Designing a minibinder against an Actinomycetota glyoxalase

Target, a glyoxalase or one domain of it: MPSTTSSITEIGRVIIPVADQDRALAFYTEKLGLDVIADIPFGEGDRWIEVAPPGARTAVAFGPVLDGRVGVPTGVSFKTPDADALHDELAARGVDVDDVIAPPGAPRMFFFRDADSNTLHAAQEV

Starting binder, 66 residues: QEFTAADEALFRRLTRLFLENHREPKRTGSKEALRIKVGVMAAMADISRKFAENEDPQALMRELFG

Predicted structure:
Amino acid sequence: MPSTTSSITEIGRVIIPVADQDRALAFYTEKLGLDVIADIPFGEGDRWIEVAPPGARTAVAFGPVLDGRVGVPTGVSFKTPDADALHDELAARGVDVDDVIAPPGAPRMFFFRDADSNTLHAAQEV
Amino acid sequence: QEFTAADEALFRRLTRLFLENHREPKRTGSKEALRIKVGVMAAMADISRKFAENEDPQALMRELFG
């Protein structure tokens, strides 16, 4: 389906606040299995890190903490072929997961937290 | 994709903008400075991915920030 009416081509990244970039990186790569698609040093410990599922173009980026706040609802929703399997894998890896739910008219889904207590979402592909 | 002289000039301009906003203590309006820094870092990530197969943008980052 070509987009012929918009100059926007894609969502480049979603930026989430993290208190410690190395800890966040470990969570997103080791627990979630995402790939590092950018890790750009700016000196003095400043880095720009982006992670994404294999082959995906839209990334999650680890941003600076504005106003001292982490532990936010990010609005990031991951797709998975099997939400129950993913839920059980993340739980086994020590991830803070909510129970799988299946609201009427919606796919199976669950919320979970990253290492900075930011809330993420996973939903089964339809 | 070729990493041209124009691409390098853009990369260096973004680096200068980042450093000006990082090193200016009198810009205590931290939200504005931070938004500029975030925007620059996102743009540099896009450039780095665009040229991942050609010139190593990490080598340029090492030159500029090393």

The target site combined strand residues, including Arg13, Ile15, Ile40, Phe42, Asp46, Trp48 and Glu50, with loop residues Glu44 and Pro64 to Asp67. The binder had three helices, and the second made most of the starting contacts. All structures, and every judgment that binding rose, fell or held, were computed rather than measured. Each round made replacements in the parent, the best binder up to that point.

Round 1. With p.Phe18Met, p.Lys31Ile and p.Arg49His applied, binding was predicted to weaken. The variant could not be placed reliably on the target. In the parent, Phe18 had rested against target Phe42, while Lys31 and Arg49 formed salt bridges with target Asp67 and Glu50. Giving up an aromatic ring and both charges together may have been too costly.

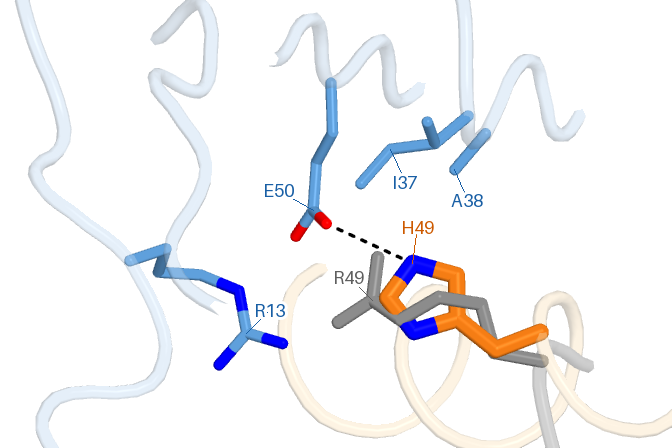
Replacement p.Arg49His beside target Arg13, Ile37, Ala38 and Glu50, with the old side chain gray, the new one orange and target residues blue. In every panel, a dashed line is a polar contact in that particular model; the text goes by what most predictions agree on, which may be fewer bonds.

Round 2. For p.Leu34Thr, p.Asp46Glu and p.Ser48Val, computed binding was about steady, and the parent stayed. On helix 2, the shorter Thr34 kept target Leu66 but lost Pro64, whereas Val48 settled against target Ile40, which serine had only grazed. Binder Glu46 preserved the salt bridge to target Arg13. The packing lost and gained may have cancelled out.

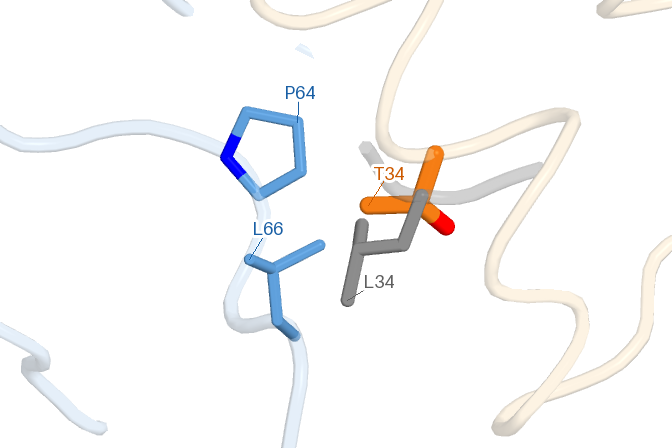
Replacement p.Leu34Thr beside target Pro64 and Leu66.

Round 3. For the p.Val38Ser, p.Gly39Tyr and p.Ser48Thr variant, binding was expected to be stronger than the parent's, and all three were carried forward. Tyr39 reached target Ile15, where glycine had offered no side chain, and Thr48 lay against target Ile40. Ser38 kept target Trp48 but lost Pro64, and binder Asp46 came near the like-charged target Glu50. The added nonpolar contact plausibly outweighed these drawbacks.

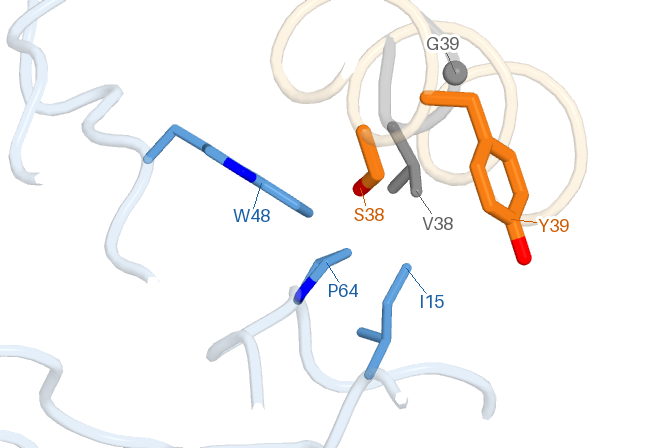
Replacements p.Val38Ser and p.Gly39Tyr with target Ile15, Trp48 and Pro64.

Round 4. The pair p.Phe18Lys and p.Val40Thr was a predicted loser for binding. No dependable complex emerged. On helix 1, Phe18 had touched target Phe42 and Asp46, while binder Val40 had no lasting target contact. The contacts could not show which replacement was responsible.

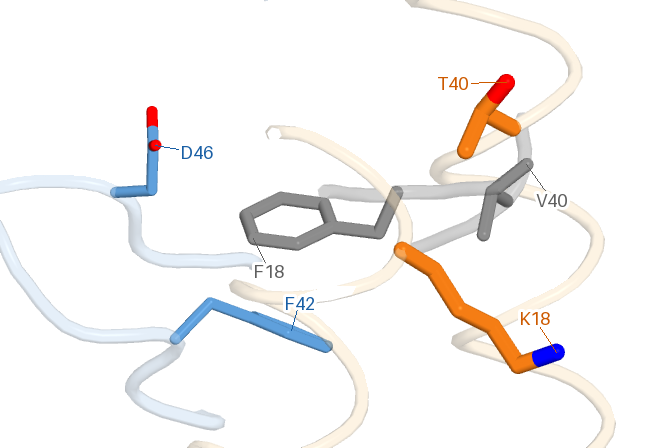
Replacements p.Phe18Lys and p.Val40Thr, laid onto the parent's pose, with target Phe42 and Asp46.

Round 5. As for p.Phe18Leu, p.Tyr39Asp and p.Ala42Ile, the binder ended up with far worse predicted binding. Its position on the target was uncertain. Aspartate put a charge where Tyr39 had covered the nonpolar target Ile15, and leucine removed the ring beside target Phe42. Binder Ala42 had fitted against target Arg13 and Trp48, where a branched isoleucine may have lacked room.

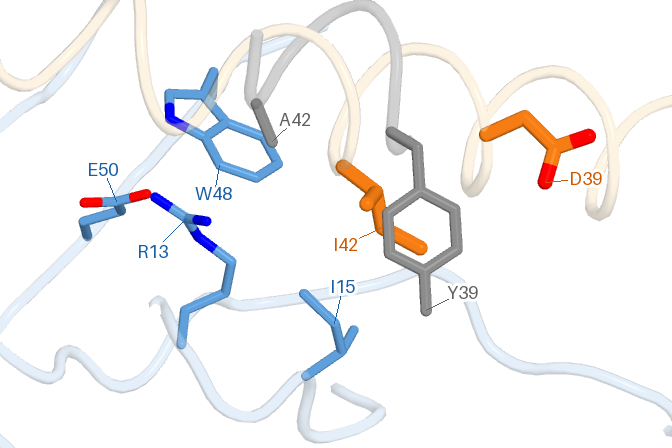
Replacements p.Ala42Ile and p.Tyr39Asp with target Arg13, Ile15, Trp48 and Glu50.

Round 6. Next came p.Phe18Tyr, p.His22Thr and p.Met41Val, and the predicted call was greatly reduced binding. No trustworthy pose was found. Binder Met41 had spanned target Phe42 and Trp48, a reach that valine probably could not match. His22 had hydrogen-bonded to target Glu44 and Asp46, and threonine was also shorter. The effect of the added hydroxyl at binder position 18 could not be separated out.

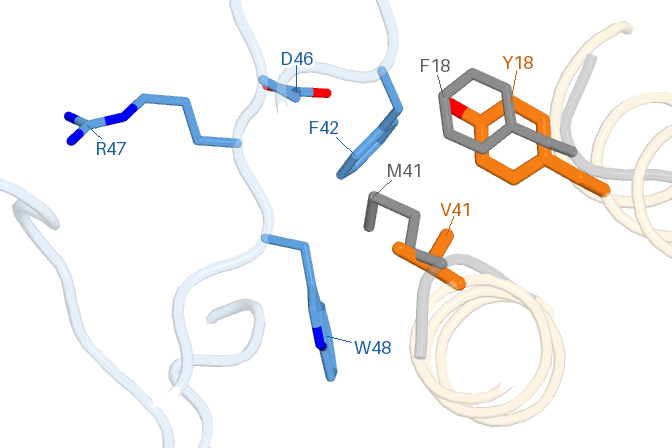
Replacements p.Met41Val and p.Phe18Tyr with target Phe42, Asp46, Arg47 and Trp48.

Round 7. When p.Met61Glu and p.Phe65Leu were applied to helix 3, binding was expected to weaken. Met61 had lain against target Ile40 and Phe42, but Glu61 only brushed Ile40 and Pro41. Leu65 still met target Phe42, with a smaller side chain. This nonpolar patch seemed poorly served by a carboxylate and reduced bulk.

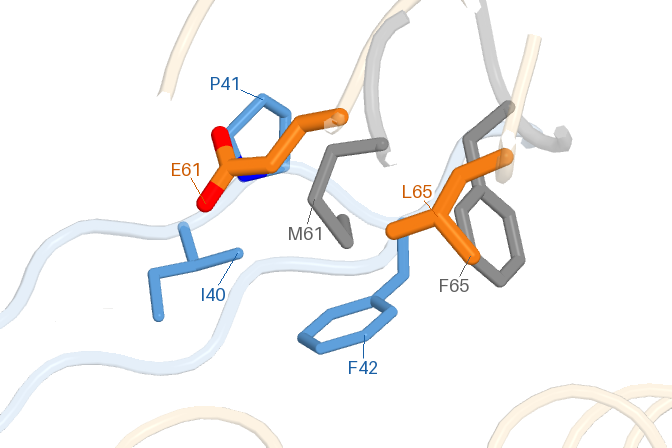
Replacements p.Met61Glu and p.Phe65Leu with target Ile40, Pro41 and Phe42.

Round 8. For p.Ser38Asp, p.Tyr39Met and p.Ala42Ser, computed binding was much lower. The model gave no reliable arrangement. Binder Ser38 and Ala42 had both touched target Trp48, so the variant brought a charge and another hydroxyl toward its ring, where shedding water could be costly. It also gave up the tyrosine ring that had covered target Ile15.

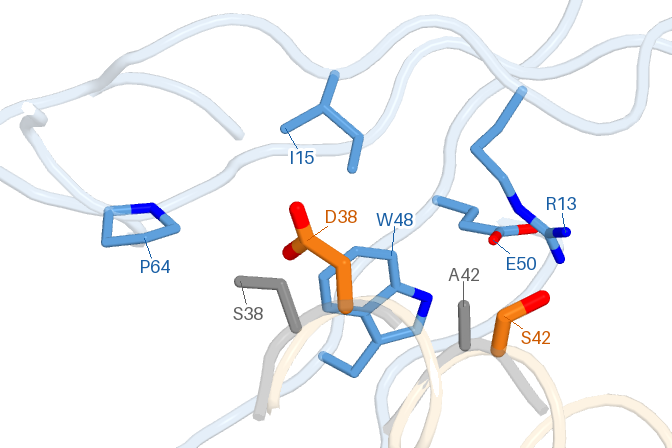
Replacements p.Ala42Ser and p.Ser38Asp, laid onto the parent's pose, with target Arg13, Ile15, Trp48, Glu50 and Pro64.

Round 9. For the p.Leu34Ala and p.Asp46Pro variant, we would expect binding far weaker than the parent's. It could not be docked with confidence. Alanine shortened the side chain that had reached target Leu66. Proline removed the salt bridge to target Arg13 and, lacking a backbone amide hydrogen, may also have distorted helix 2.

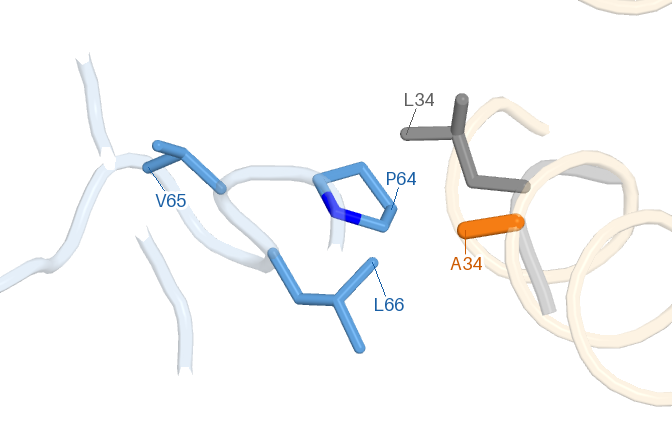
Replacement p.Leu34Ala, laid onto the parent's pose, with target Pro64, Val65 and Leu66.

Round 10. The set p.Phe18Lys, p.Ser38Val and p.Pro57Phe was a large predicted winner for binding and became the parent. Lys18 kept contact with target Phe42, added hydrogen bonds to the backbone of Phe42 and Gly43, and formed a salt bridge with target Asp46. Restoring Val38 recovered target Pro64 alongside Trp48, while Phe57 made no lasting target contact. Binder Leu19, Met41 and Ala45 gained contacts with target Glu44, Asp46 and Phe42, respectively. Binder His22 lost its hydrogen bond to target Asp46, and Met61 eased away from target Phe42. Lysine's long chain and charged tip appeared to suit this spot, but the same replacement had been in the weaker variant of round 4, so its companions evidently mattered.

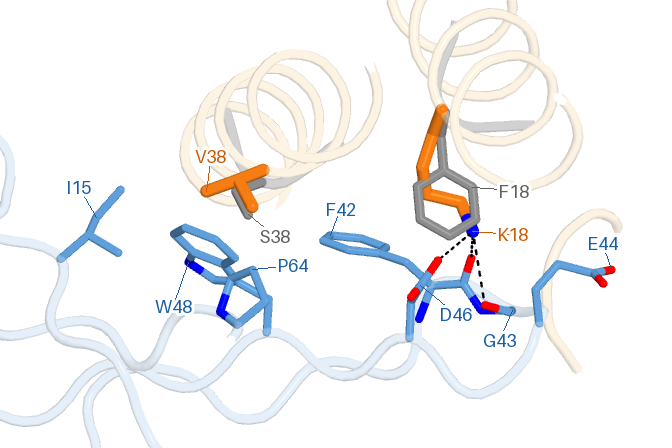
Replacements p.Phe18Lys and p.Ser38Val with target Phe42, Gly43, Asp46, Trp48 and Pro64.

Round 11. As for p.Phe11Leu, p.Lys37Glu and p.Phe65Tyr, the binder was predicted to bind far worse. No convincing pose remained. Binder Lys37 had paired with target Asp46, so reversing its charge probably turned attraction into repulsion. The other replacements altered rings near target Phe42, which Phe65 had contacted and Phe11 had only skimmed.

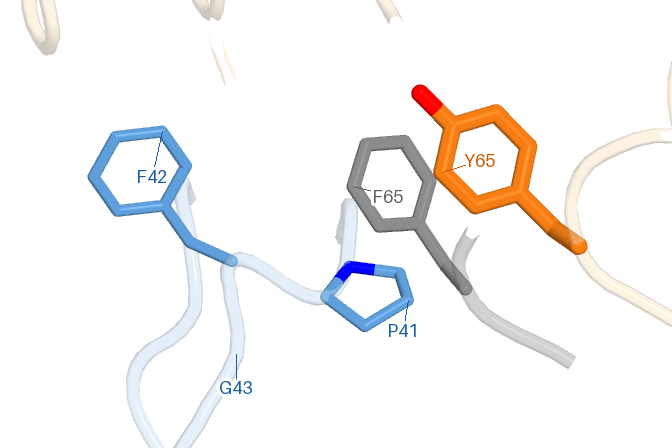
Replacement p.Phe65Tyr with target Pro41, Phe42 and Gly43.

Round 12. This round tried p.Lys18His, p.Lys31His and p.Leu34Met, and the prediction was reduced binding. His18 kept the backbone hydrogen bond to target Phe42 but lost the one to Gly43 and the salt bridge to Asp46. His31 touched target Leu66 and traded the salt bridge with Asp67 for a hydrogen bond. Met34 preserved leucine's contacts. Binder His22 gained hydrogen bonds, while Leu19, Arg35 and Lys37 lost packing. Mostly neutral histidine seemed a poor substitute for lysine beside these aspartates.

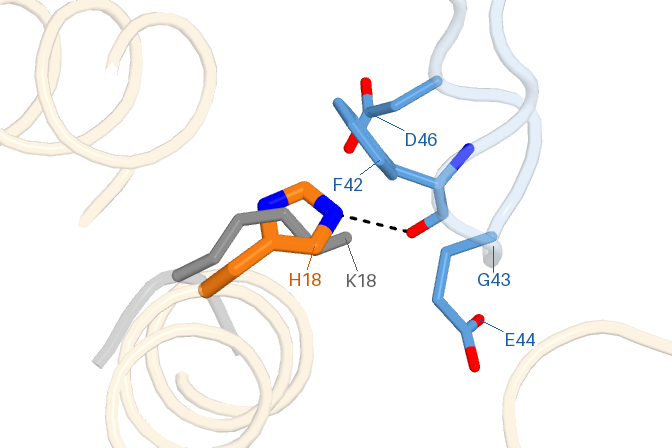
Replacement p.Lys18His with target Phe42, Gly43, Glu44 and Asp46.

Round 13. With p.Arg49Met and p.Met61Tyr applied, binding was predicted to strengthen, and both were kept. Tyr61 lay against target Ile40 and Phe42, which methionine had by then only grazed, and hydrogen-bonded to the backbone of target Pro41. Met49 made only faint contacts, giving up the salt bridge to target Glu50 but removing a positive charge near target Arg13. Better packing, less repulsion or both could explain the gain, which came despite looser contact between binder Lys37 and target Asp46.

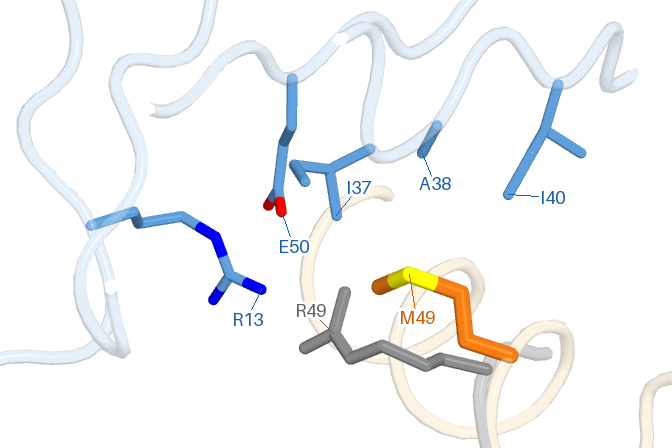
Replacement p.Arg49Met with target Arg13, Ile37, Ala38, Ile40 and Glu50.

Round 14. For p.Lys31Arg, p.Tyr39Leu and p.Met44Phe, modelled binding was far lower. Arg31 retained the salt bridge to target Asp67 but not the packing, and Leu39 no longer reached target Ile15. Phe44 still met target Phe42. Although Met41 gained target Arg47, binder Leu19, Ala42 and Ala45 lost contact with target Glu44, Arg13 and Phe42, respectively. Losing tyrosine's reach and adding a rigid ring may have shifted the binder.

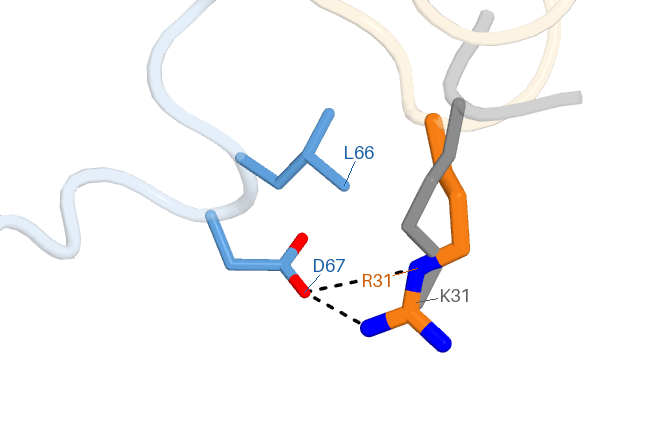
Replacement p.Lys31Arg with target Leu66 and Asp67.

Round 15. For the p.Pro25Val, p.Ile36Gln and p.Glu55Pro variant, expected binding was stronger than the parent's, and it became the new parent. None of these positions held a target contact before or after, although Lys18 gained a salt bridge to target Glu44. A subtle adjustment of the helices was possible, but local contacts did not explain the improvement.

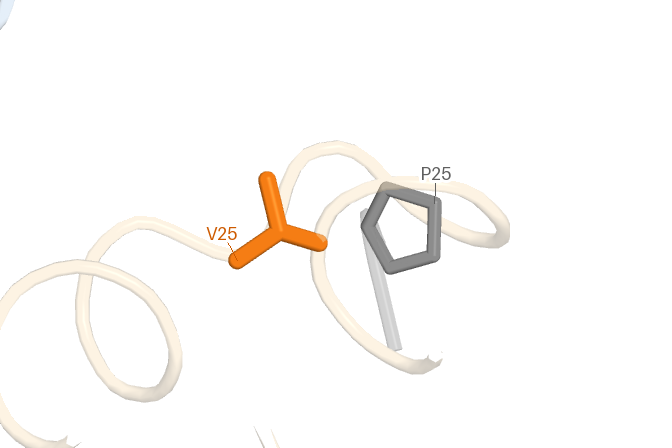
Replacement p.Pro25Val, with no target residue close enough to be drawn.

Round 16. The set p.Lys18Val, p.Leu34His and p.Phe65Val was, by prediction, a heavy loser for binding. Val18 lost all of lysine's contacts with target Phe42, Gly43, Glu44 and Asp46, and the Lys31 salt bridge to target Asp67 also vanished. Binder Leu19 and His22 left target Glu44. His34 added a backbone hydrogen bond to target Pro64 and contact with Val65, while Val65 of the binder still touched target Phe42. These contacts apparently could not offset the lost polar network.

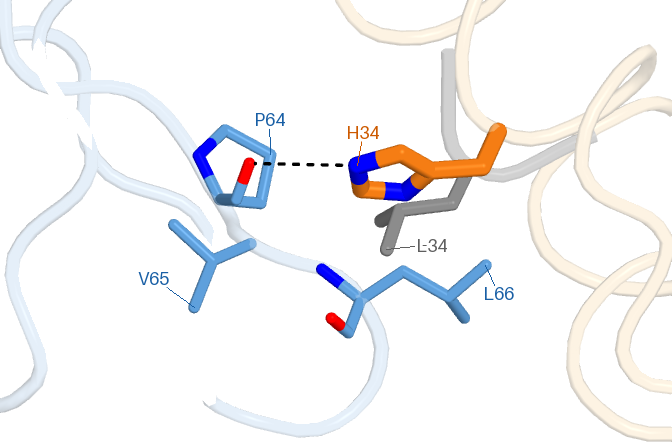
Replacement p.Leu34His with target Pro64, Val65 and Leu66.

The best design overall came from round 15 and combined the changes kept from rounds 3, 10, 13 and 15. It had a confidently modelled interface and far better predicted binding than the start.

Final binder: QEFTAADEALFRRLTRLKLENHREVKRTGSKEALRQKVYVMAAMADITMKFAENPDFQALYRELFG

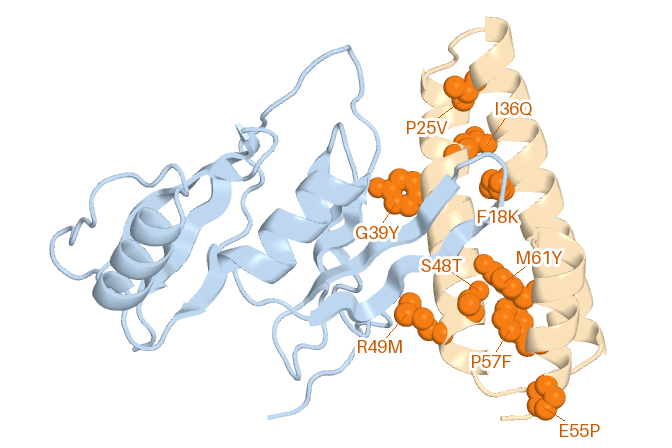
The final complex, with the target pale blue, the binder pale orange and side chains that differ from the start as orange spheres.

Because replacements always came in groups, preferences at single positions remained inferences. The predictions favored a nonpolar core, with binder Met41, Met44, Ala45 and Phe65 around target Phe42, and Val38, Met41 and the small Ala42 against target Trp48. They favored tyrosines at binder positions 39 and 61, the first reaching target Ile15 and the second covering Ile40 and Phe42 while bonding to the Pro41 backbone. Binder Thr48 and Leu34 extended the packing to target Ile40 and the Pro64 and Leu66 loop.

Around that core, the predictions favored complementary charges: binder Lys18 for target Glu44, Asp46 and the nearby backbone, Lys37 for target Asp46, Lys31 for target Asp67, and an acid at binder position 46 for target Arg13. They disfavored variants that neutralized or reversed those lysines, put acids against the nonpolar patches, shortened Met41 or Tyr39, enlarged Ala42, or placed proline within helix 2.